A phenylalanine on a loop near the C-terminus was the most distinctive residue of this site on the peptidyl-lysine N-acetyltransferase YjaB from Mucispirillum, and the starting nanobody gathered side chains from its framework and all three CDRs around it. Every structure and outcome described here was predicted by computation, and none was measured in an assay.

Target sequence: MNISVNMQTGNYINYMIQRYIQSDYSPLIEIWKQSVIHTHDFLSKEDYELILSKLPEYFSSVDMYVYRKESRIAAFMGVSGNKMEMLFCHPDYIRQGIGSSMVKYAVQFLNIKYIDVNEQNNKAVEFYKSQGFIVIGRQAHDAFGYNMLHLMYSE

Starting nanobody: QVQLVESGGGLVQAGGSLRLSCAASGATLGTQVTTWFRQAPGKEREFVAAVRPGSGSTTYLPSVKGRFTISRDNAKNTVYLQMSSLKPEDTAVYYCGGANEISFDGGYKVSYWGQGTQVTVSS

Here is the predicted structure of the unmutated complex.
Amino acid sequence: MNISVNMQTGNYINYMIQRYIQSDYSPLIEIWKQSVIHTHDFLSKEDYELILSKLPEYFSSVDMYVYRKESRIAAFMGVSGNKMEMLFCHPDYIRQGIGSSMVKYAVQFLNIKYIDVNEQNNKAVEFYKSQGFIVIGRQAHDAFGYNMLHLMYSE
Amino acid sequence: QVQLVESGGGLVQAGGSLRLSCAASGATLGTQVTTWFRQAPGKEREFVAAVRPGSGSTTYLPSVKGRFTISRDNAKNTVYLQMSSLKPEDTAVYYCGGANEISFDGGYKVSYWGQGTQVTVSS
């Protein structure tokens, strides 16, 4: 993991995390597809296909960052204001600290404080809690009665 | 401007049946998720049933599954909730809602609600 820490302030500098460029688009679509198979088992096939068709819209609506490992992209995130809107890691790169690195970068350099998570996504809820986020509220209800959890970085 | 109008509510004896209707103008229900929620006095709003666009696949609150049926008539731009074997605990105001966008992580935010129709089930 290529993470540098500023010893004077405890800040993280991760040279692997870069702004999205247009040539990253197709790799990011593939990351989304592969990640969702492992992390969004609550999605119906219909919902998966619908989201897939709308990814260009979603990507254009946020500021996108990628974790680049050599010539491959391992993960990406989208942010808007002080809120992380999305974070996906390719399954080949899970459990290598990449998700944690992306969150630390977002909190420290992008001033991210808030994340909304569908309550059905138990793995994401557990992950963000492990990263220092706490549940501060919920938005009831989506069209199927599930809550959106509002998480806030507590550190 | 989207409008959803619920109708078909009323007073019914336990074990009886009602058919609720949700008629839409300004939106096409066949291209969005249509959902029924209910709210009893002093309780939070509760999901009842939903129907997806296109395929028409349906999802139900477990306590109403087998008793309630949601359906869509595209020609009339109307969604129905057929309720049977009604119980006093089904007493609530029933609201129709429409959701035309899905978030990238699978949430459907309801963009429009109707005004509701009262269902009262007496013992």

Numbering runs sequentially along each chain and follows no antibody scheme. The phenylalanine was the target's Phe144, contacted by the binder's Val33, Phe47, Ala50, Arg52, Thr59 and Tyr108. The binder's CDR3 also reached the target's helical residues Asp47, Leu50, Ile51 and Tyr58, and its strand residues Glu85, Met86, Phe88 and Asn118. Each variant was made from the template, meaning the best design so far, and compared with it.

The first variant combined F104P and G107S in CDR3, and it ranked higher than the starting design. The binder's Phe104 had lain against the target's Tyr58, Glu85, Met86 and Phe88, whereas proline kept only the two aromatic partners. Gly107 had merely grazed the target's Asn118 and Asp142, but serine hydrogen-bonded to Asn118 and touched Met148. Nearby, the binder's Tyr108 and Val110 gained backbone hydrogen bonds to the target's Asp142 and His141, while framework Phe37 lost contact with His141. Both replacements restrict the backbone and may have steadied the loop, though neither could be credited separately. This variant became the template.

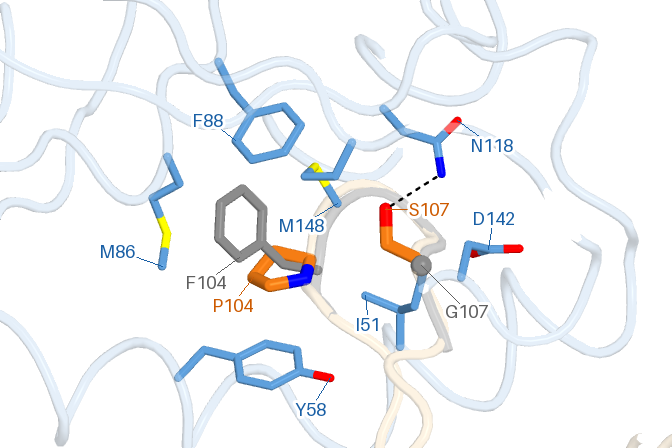
F104P and G107S near the target's Tyr58, Phe88, Asn118 and Met148, with old side chains in gray, new ones in orange and target residues in blue. The close-ups each come from a single predicted structure, whose polar contacts are dashed; the text follows the consensus of the predictions, so the two can differ.

S107Y, at one of the same positions, was predicted to boost binding. Tyrosine gave up the serine's hydrogen bond to the target's Asn118, but it packed against His141, Asp142 and Met148 and hydrogen-bonded to the backbone of Gln139, His141 and Asp142. The binder's Asp105 also picked up a bond to the backbone of Asn118. A long, flat side chain with a polar tip probably reached parts of the target loop that serine could not. Tyr107 was carried forward.

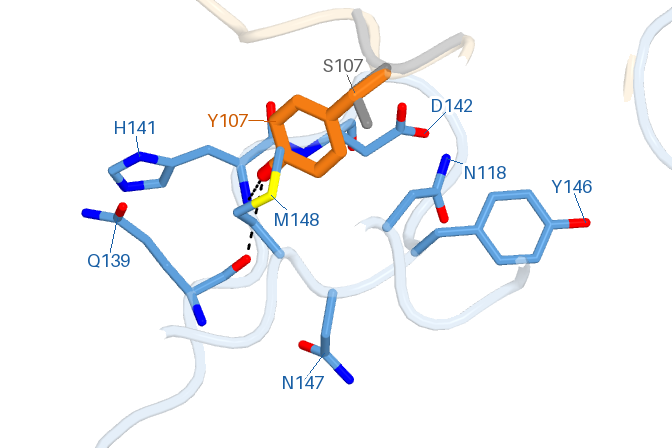
S107Y beside the target's Gln139, His141, Asp142 and Met148.

With V33L in CDR1 and V110E in CDR3, the modelled interaction got much weaker. The binder's Val33 had touched both Ala143 and Phe144 of the target, and leucine kept only Ala143. Val110 had rested on His141 and Ala143, with a main-chain hydrogen bond to His141, whereas glutamate found no stable partner. The binder's Tyr108 also lost its bond to Asp142, and a new salt bridge from Lys109 to the target's Glu85 did not make up the difference. The hold on the Phe144 loop seemed to have loosened, but either replacement could have been responsible.

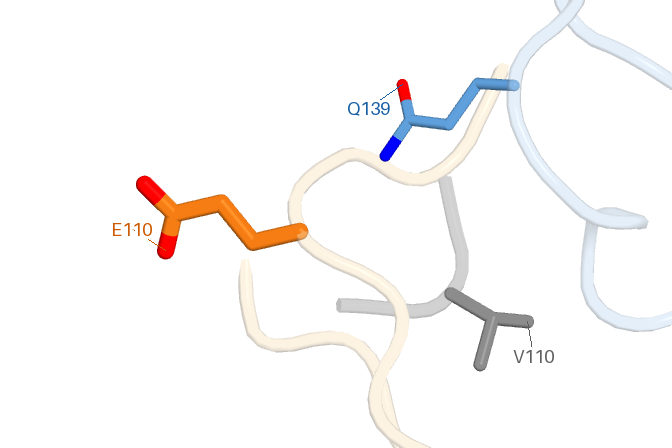
V110E near the target's Gln139, with the old binder laid onto the new pose.

The CDR3 replacement S103Y scored below the template. Serine had been only in glancing contact with the target's Ile51 and Tyr58, and tyrosine packed against Met148 instead. The contacts did not explain why this added packing came with a lower rank.

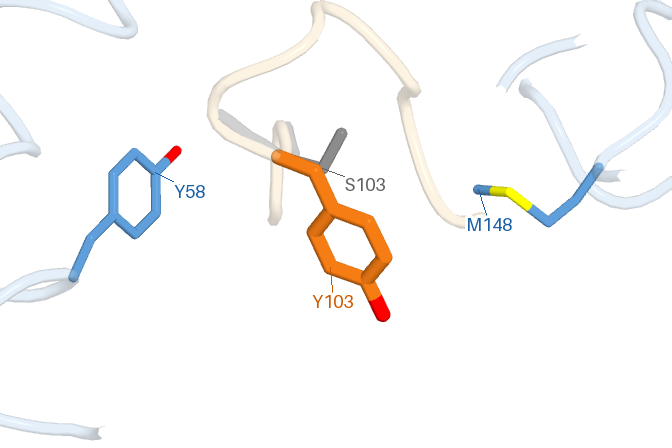
S103Y with the target's Tyr58 and Met148.

A variant carrying G106D was predicted to bind far worse. The binder's Gly106, in the middle of CDR3, had just brushed the target's Leu43, Ile51, Asn118 and Asp142. Aspartate pressed against Phe42, Leu43 and Asp47, and its backbone hydrogen-bonded to Asn118. This put a carboxylate among hydrophobic side chains and close to the like charge of Asp47. Repulsion may have contributed, but so might the mere presence of a side chain where there had been none.

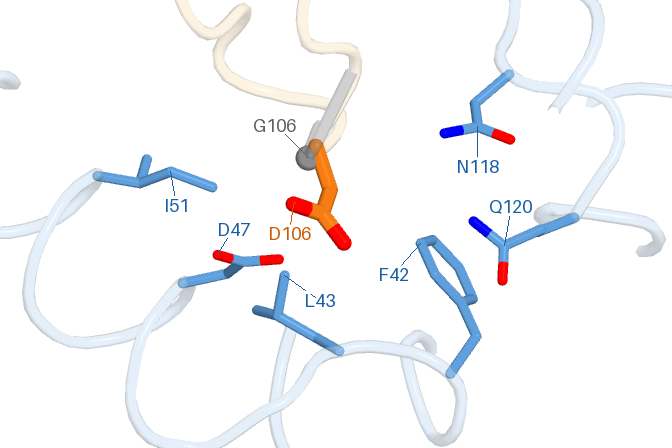
G106D among the target's Phe42, Leu43, Asp47 and Asn118.

Pairing R52E in CDR2 with P104W in CDR3 gave a variant that ranked lower. The binder's Arg52 had formed a salt bridge with the target's Asp47 and leaned on Glu46 and Phe144. Glutamate still touched Phe144 but brought a negative charge up to both acidic residues. Tryptophan added Glu85 and Met86 to the proline's contacts with Tyr58 and Phe88, and it hydrogen-bonded to the backbone of Glu85, although the proline's backbone bond to the target's Trp32 disappeared. The charge reversal was the more obvious chemical liability, but the pair did not separate the two effects.

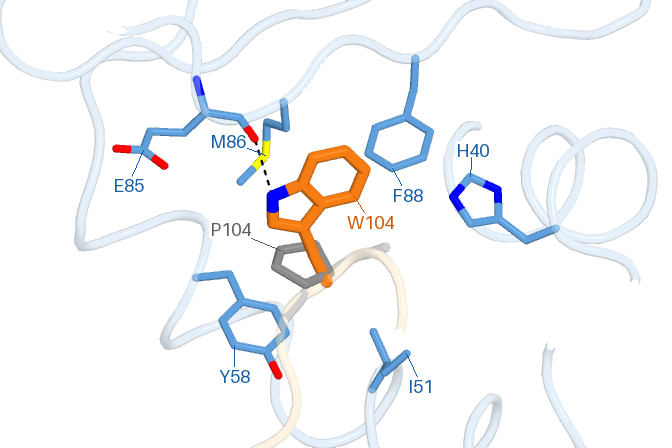
P104W against the target's Tyr58, Glu85, Met86 and Phe88.

G106N ranked far lower than the template. Where glycine had made only light contact, asparagine packed on the target's Phe42 and Leu43 and formed a backbone hydrogen bond to Asn118, much as aspartate had. The neighbouring binder residue, Tyr107, lost its bond to the backbone of Asp142. Since asparagine is neutral, charge alone could not account for the results at this position. More likely the space was tight, or the loop needed a backbone conformation that glycine adopts most easily.

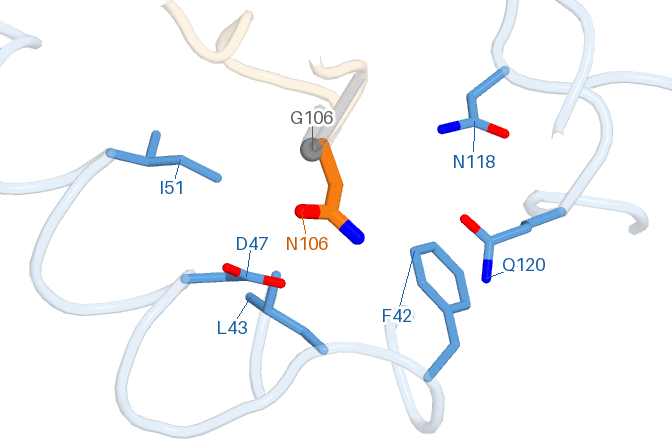
G106N among the target's Phe42, Leu43, Asp47 and Asn118.

Predicted binding was essentially unchanged by S57K in CDR2. The binder's Ser57 had hydrogen-bonded to the target's Glu46 in the starting design, but in the template it hardly touched that residue, and lysine made no lasting contact at all. A flexible positive side chain at the rim apparently gained nothing from an acid merely being nearby. Serine was retained.

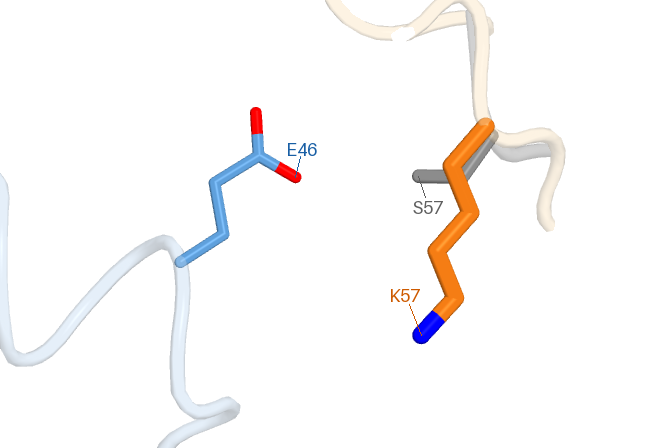
S57K near the target's Glu46.

Together, G106V and V110L were predicted to diminish binding sharply. Unlike the glycine, Val106 packed against the target's His40, Phe42, Leu43 and Ile51, and its backbone bonded to Asn118. Leu110 preserved the valine's contacts with His141 and Ala143 and added Asp142. Smaller shifts occurred elsewhere, including the loss of the bond from the binder's Asp105 to the Asn118 backbone. Leucine could not be cleared of a share in the result, but the outcome fitted the idea that position 106 had no tolerance for a side chain, even a hydrophobic one among hydrophobic neighbours.

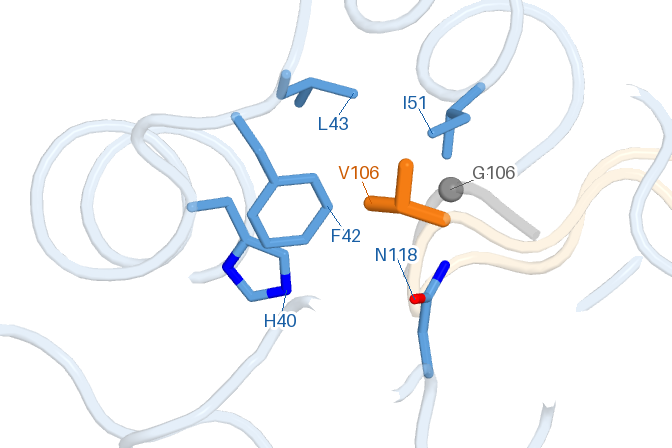
G106V among the target's His40, Phe42, Leu43 and Ile51.

After Y107R, the modelled interaction was weaker. Arginine touched the target's Asn118 and Met148, but it reproduced neither the tyrosine's packing on His141 and Asp142 nor its hydrogen bonds to that loop's backbone. No salt bridge to Asp142 appeared either. As both serine and arginine ranked below tyrosine, the position seemed to reward the shape of the ring more than polarity or length alone.

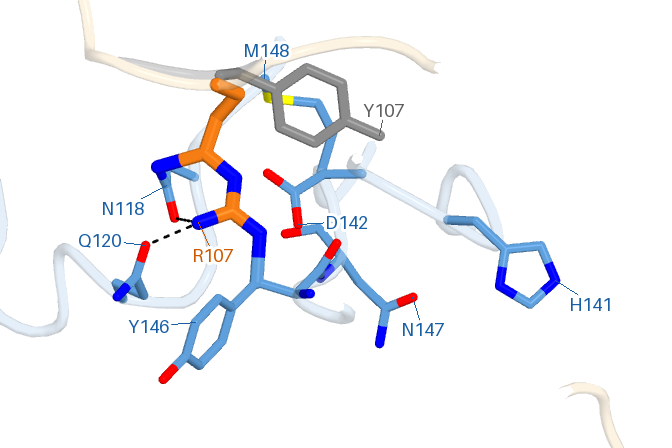
Y107R beside the target's Asn118, His141, Asp142 and Met148.

The Y108F variant, also in CDR3, scored about level with the template. Removing the hydroxyl removed a hydrogen bond to the target's Asp47. The ring still lay against Asp47, Leu50 and Phe144, now touching Ile51 too, and the backbone bonds to Asp142 and Ala143 survived. This suggested that the ring and main chain did most of the work, or that the extra packing offset the lost bond. The template kept Tyr108.

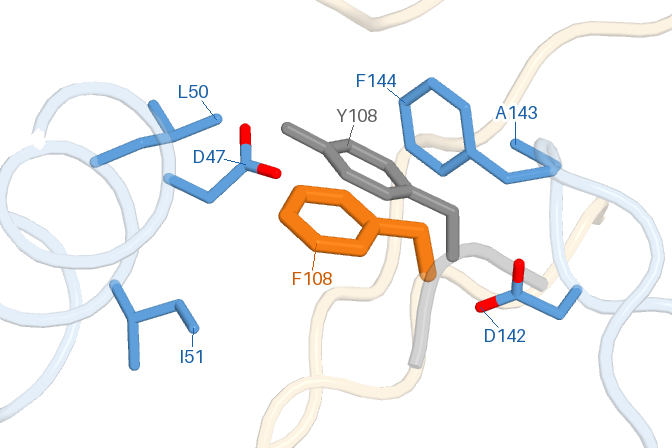
Y108F with the target's Asp47, Leu50, Ile51 and Phe144.

On its own, R52I scored far below the template. Isoleucine maintained the contact with the target's Phe144 but lost the arginine's salt bridge to Asp47 and its packing on Glu46. The binder's Tyr107 also let go of the Asp142 backbone. Both variants lacking Arg52 had now ranked lower, which pointed to a need for a long, positive side chain facing this acidic helix. Why the earlier pair containing glutamate had suffered less was unclear, though its tryptophan may have compensated.

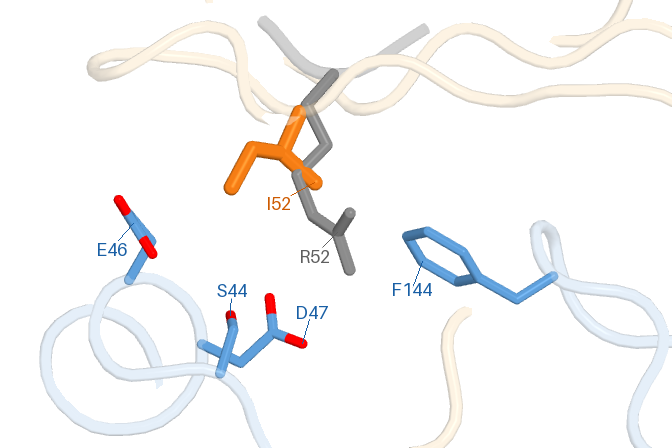
R52I near the target's Glu46, Asp47 and Phe144.

The CDR3 variant D105Y was predicted to bind better. Aspartate had offered a hydrogen bond to the backbone of the target's Asn118. Tyrosine instead packed on Met86 and Phe88 and hydrogen-bonded to the backbone of Leu87. The binder's Tyr107 adjusted, gaining Asn118 and giving up Asp142 and Met148. The ring probably suited the nonpolar face of this strand while its hydroxyl satisfied an exposed main-chain group. This variant became the new template.

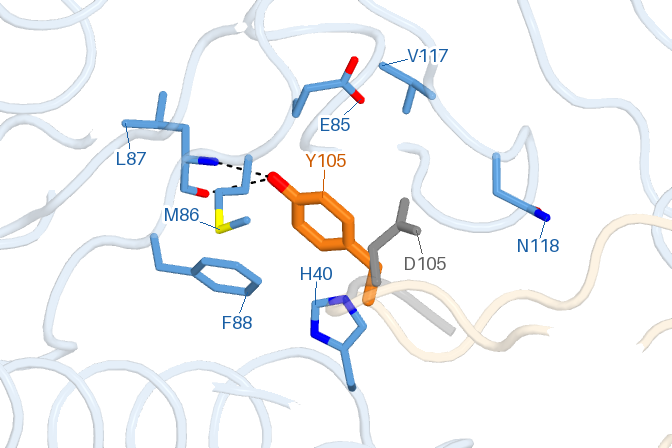
D105Y against the target's Met86, Leu87, Phe88 and Asn118.

Y105N then weakened the modelled interaction greatly. Asparagine lost the packing on the target's Met86 and Phe88 along with the bond to Leu87, and it only skimmed residues such as His40, Glu85 and Asp116. The binder's Tyr107 and Tyr108 picked up contacts with Met148 and Leu50, to little avail. With aspartate and asparagine both below tyrosine, the earlier gain probably came from the ring and its reach rather than from removing a charge.

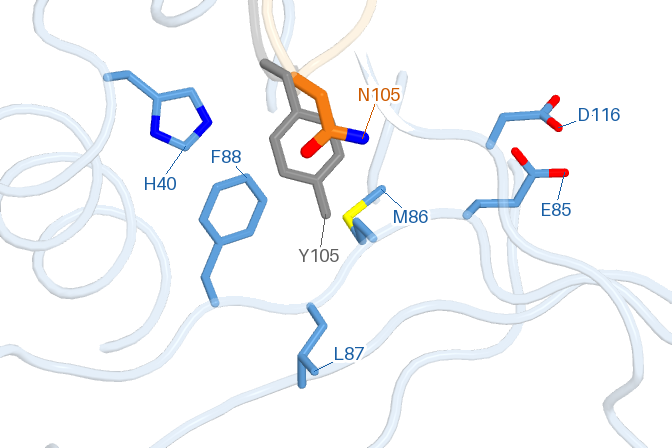
Y105N near the target's His40, Glu85, Met86 and Phe88.

A variant with P104R and V110P ranked far lower. In the template, the binder's Pro104 had packed on the target's Tyr58, Met86 and Phe88 with a backbone bond to Trp32, while Val110 had held His141 and Ala143. The variant could not be placed on the target with confidence, so no new contacts could be assigned. Arginine would bring a charge to a largely nonpolar patch, and proline lacks the amide hydrogen that a main-chain bond to His141 might require, but both explanations remained conjecture.

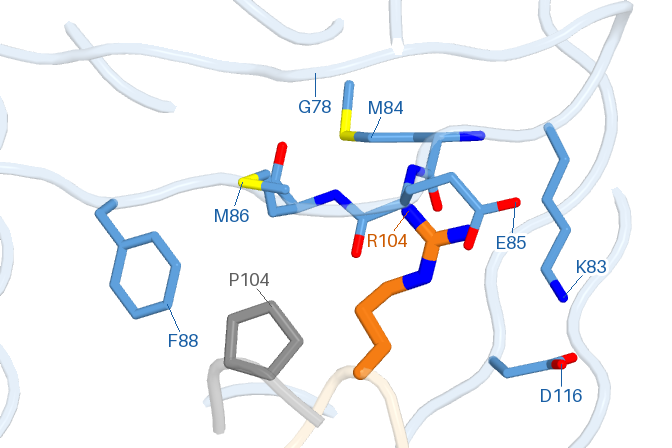
P104R near the target's Glu85, Met86 and Phe88, with the variant laid onto the earlier design's pose.

The best design overall was the D105Y variant, which differed from the start by F104P, D105Y and G107Y. It ranked far higher than the starting nanobody, and its predicted interface was confident.

Final sequence: QVQLVESGGGLVQAGGSLRLSCAASGATLGTQVTTWFRQAPGKEREFVAAVRPGSGSTTYLPSVKGRFTISRDNAKNTVYLQMSSLKPEDTAVYYCGGANEISPYGYYKVSYWGQGTQVTVSS

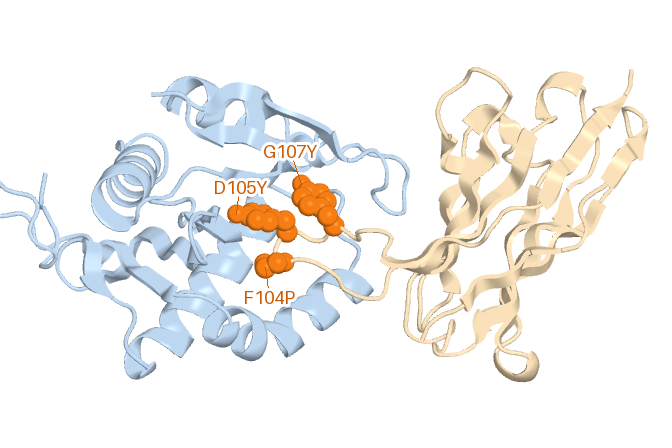
The whole final complex, with the target in pale blue, the binder in pale orange and the side chains that differ from the start as orange spheres.

Taken together, the predictions favored a binder that enclosed the target's Ala143 and Phe144 while laying CDR3 rings against the neighbouring helices and strands. Val33, Thr35, Phe37, Phe47, Ala50, Thr59 and Val110 of the binder formed that enclosure, although none was tested alone. Position 52 called for arginine opposite the target's Asp47, and position 108 for an aromatic ring against Phe144, with the hydroxyl optional. Tyrosine was preferred at 105, on the target's Met86 and Phe88, and at 107, where it finally rested on Phe42 and Asn118. Ile102 covered the target's Leu50 and Ile51, and proline fitted at 104 beside Tyr58 and Phe88, though its own contribution was never isolated. The predictions argued against any of the side chains tried in place of Gly106, against tyrosine at 103, short polar residues at 105 and arginine at 107, and against giving up the positive charge at 52.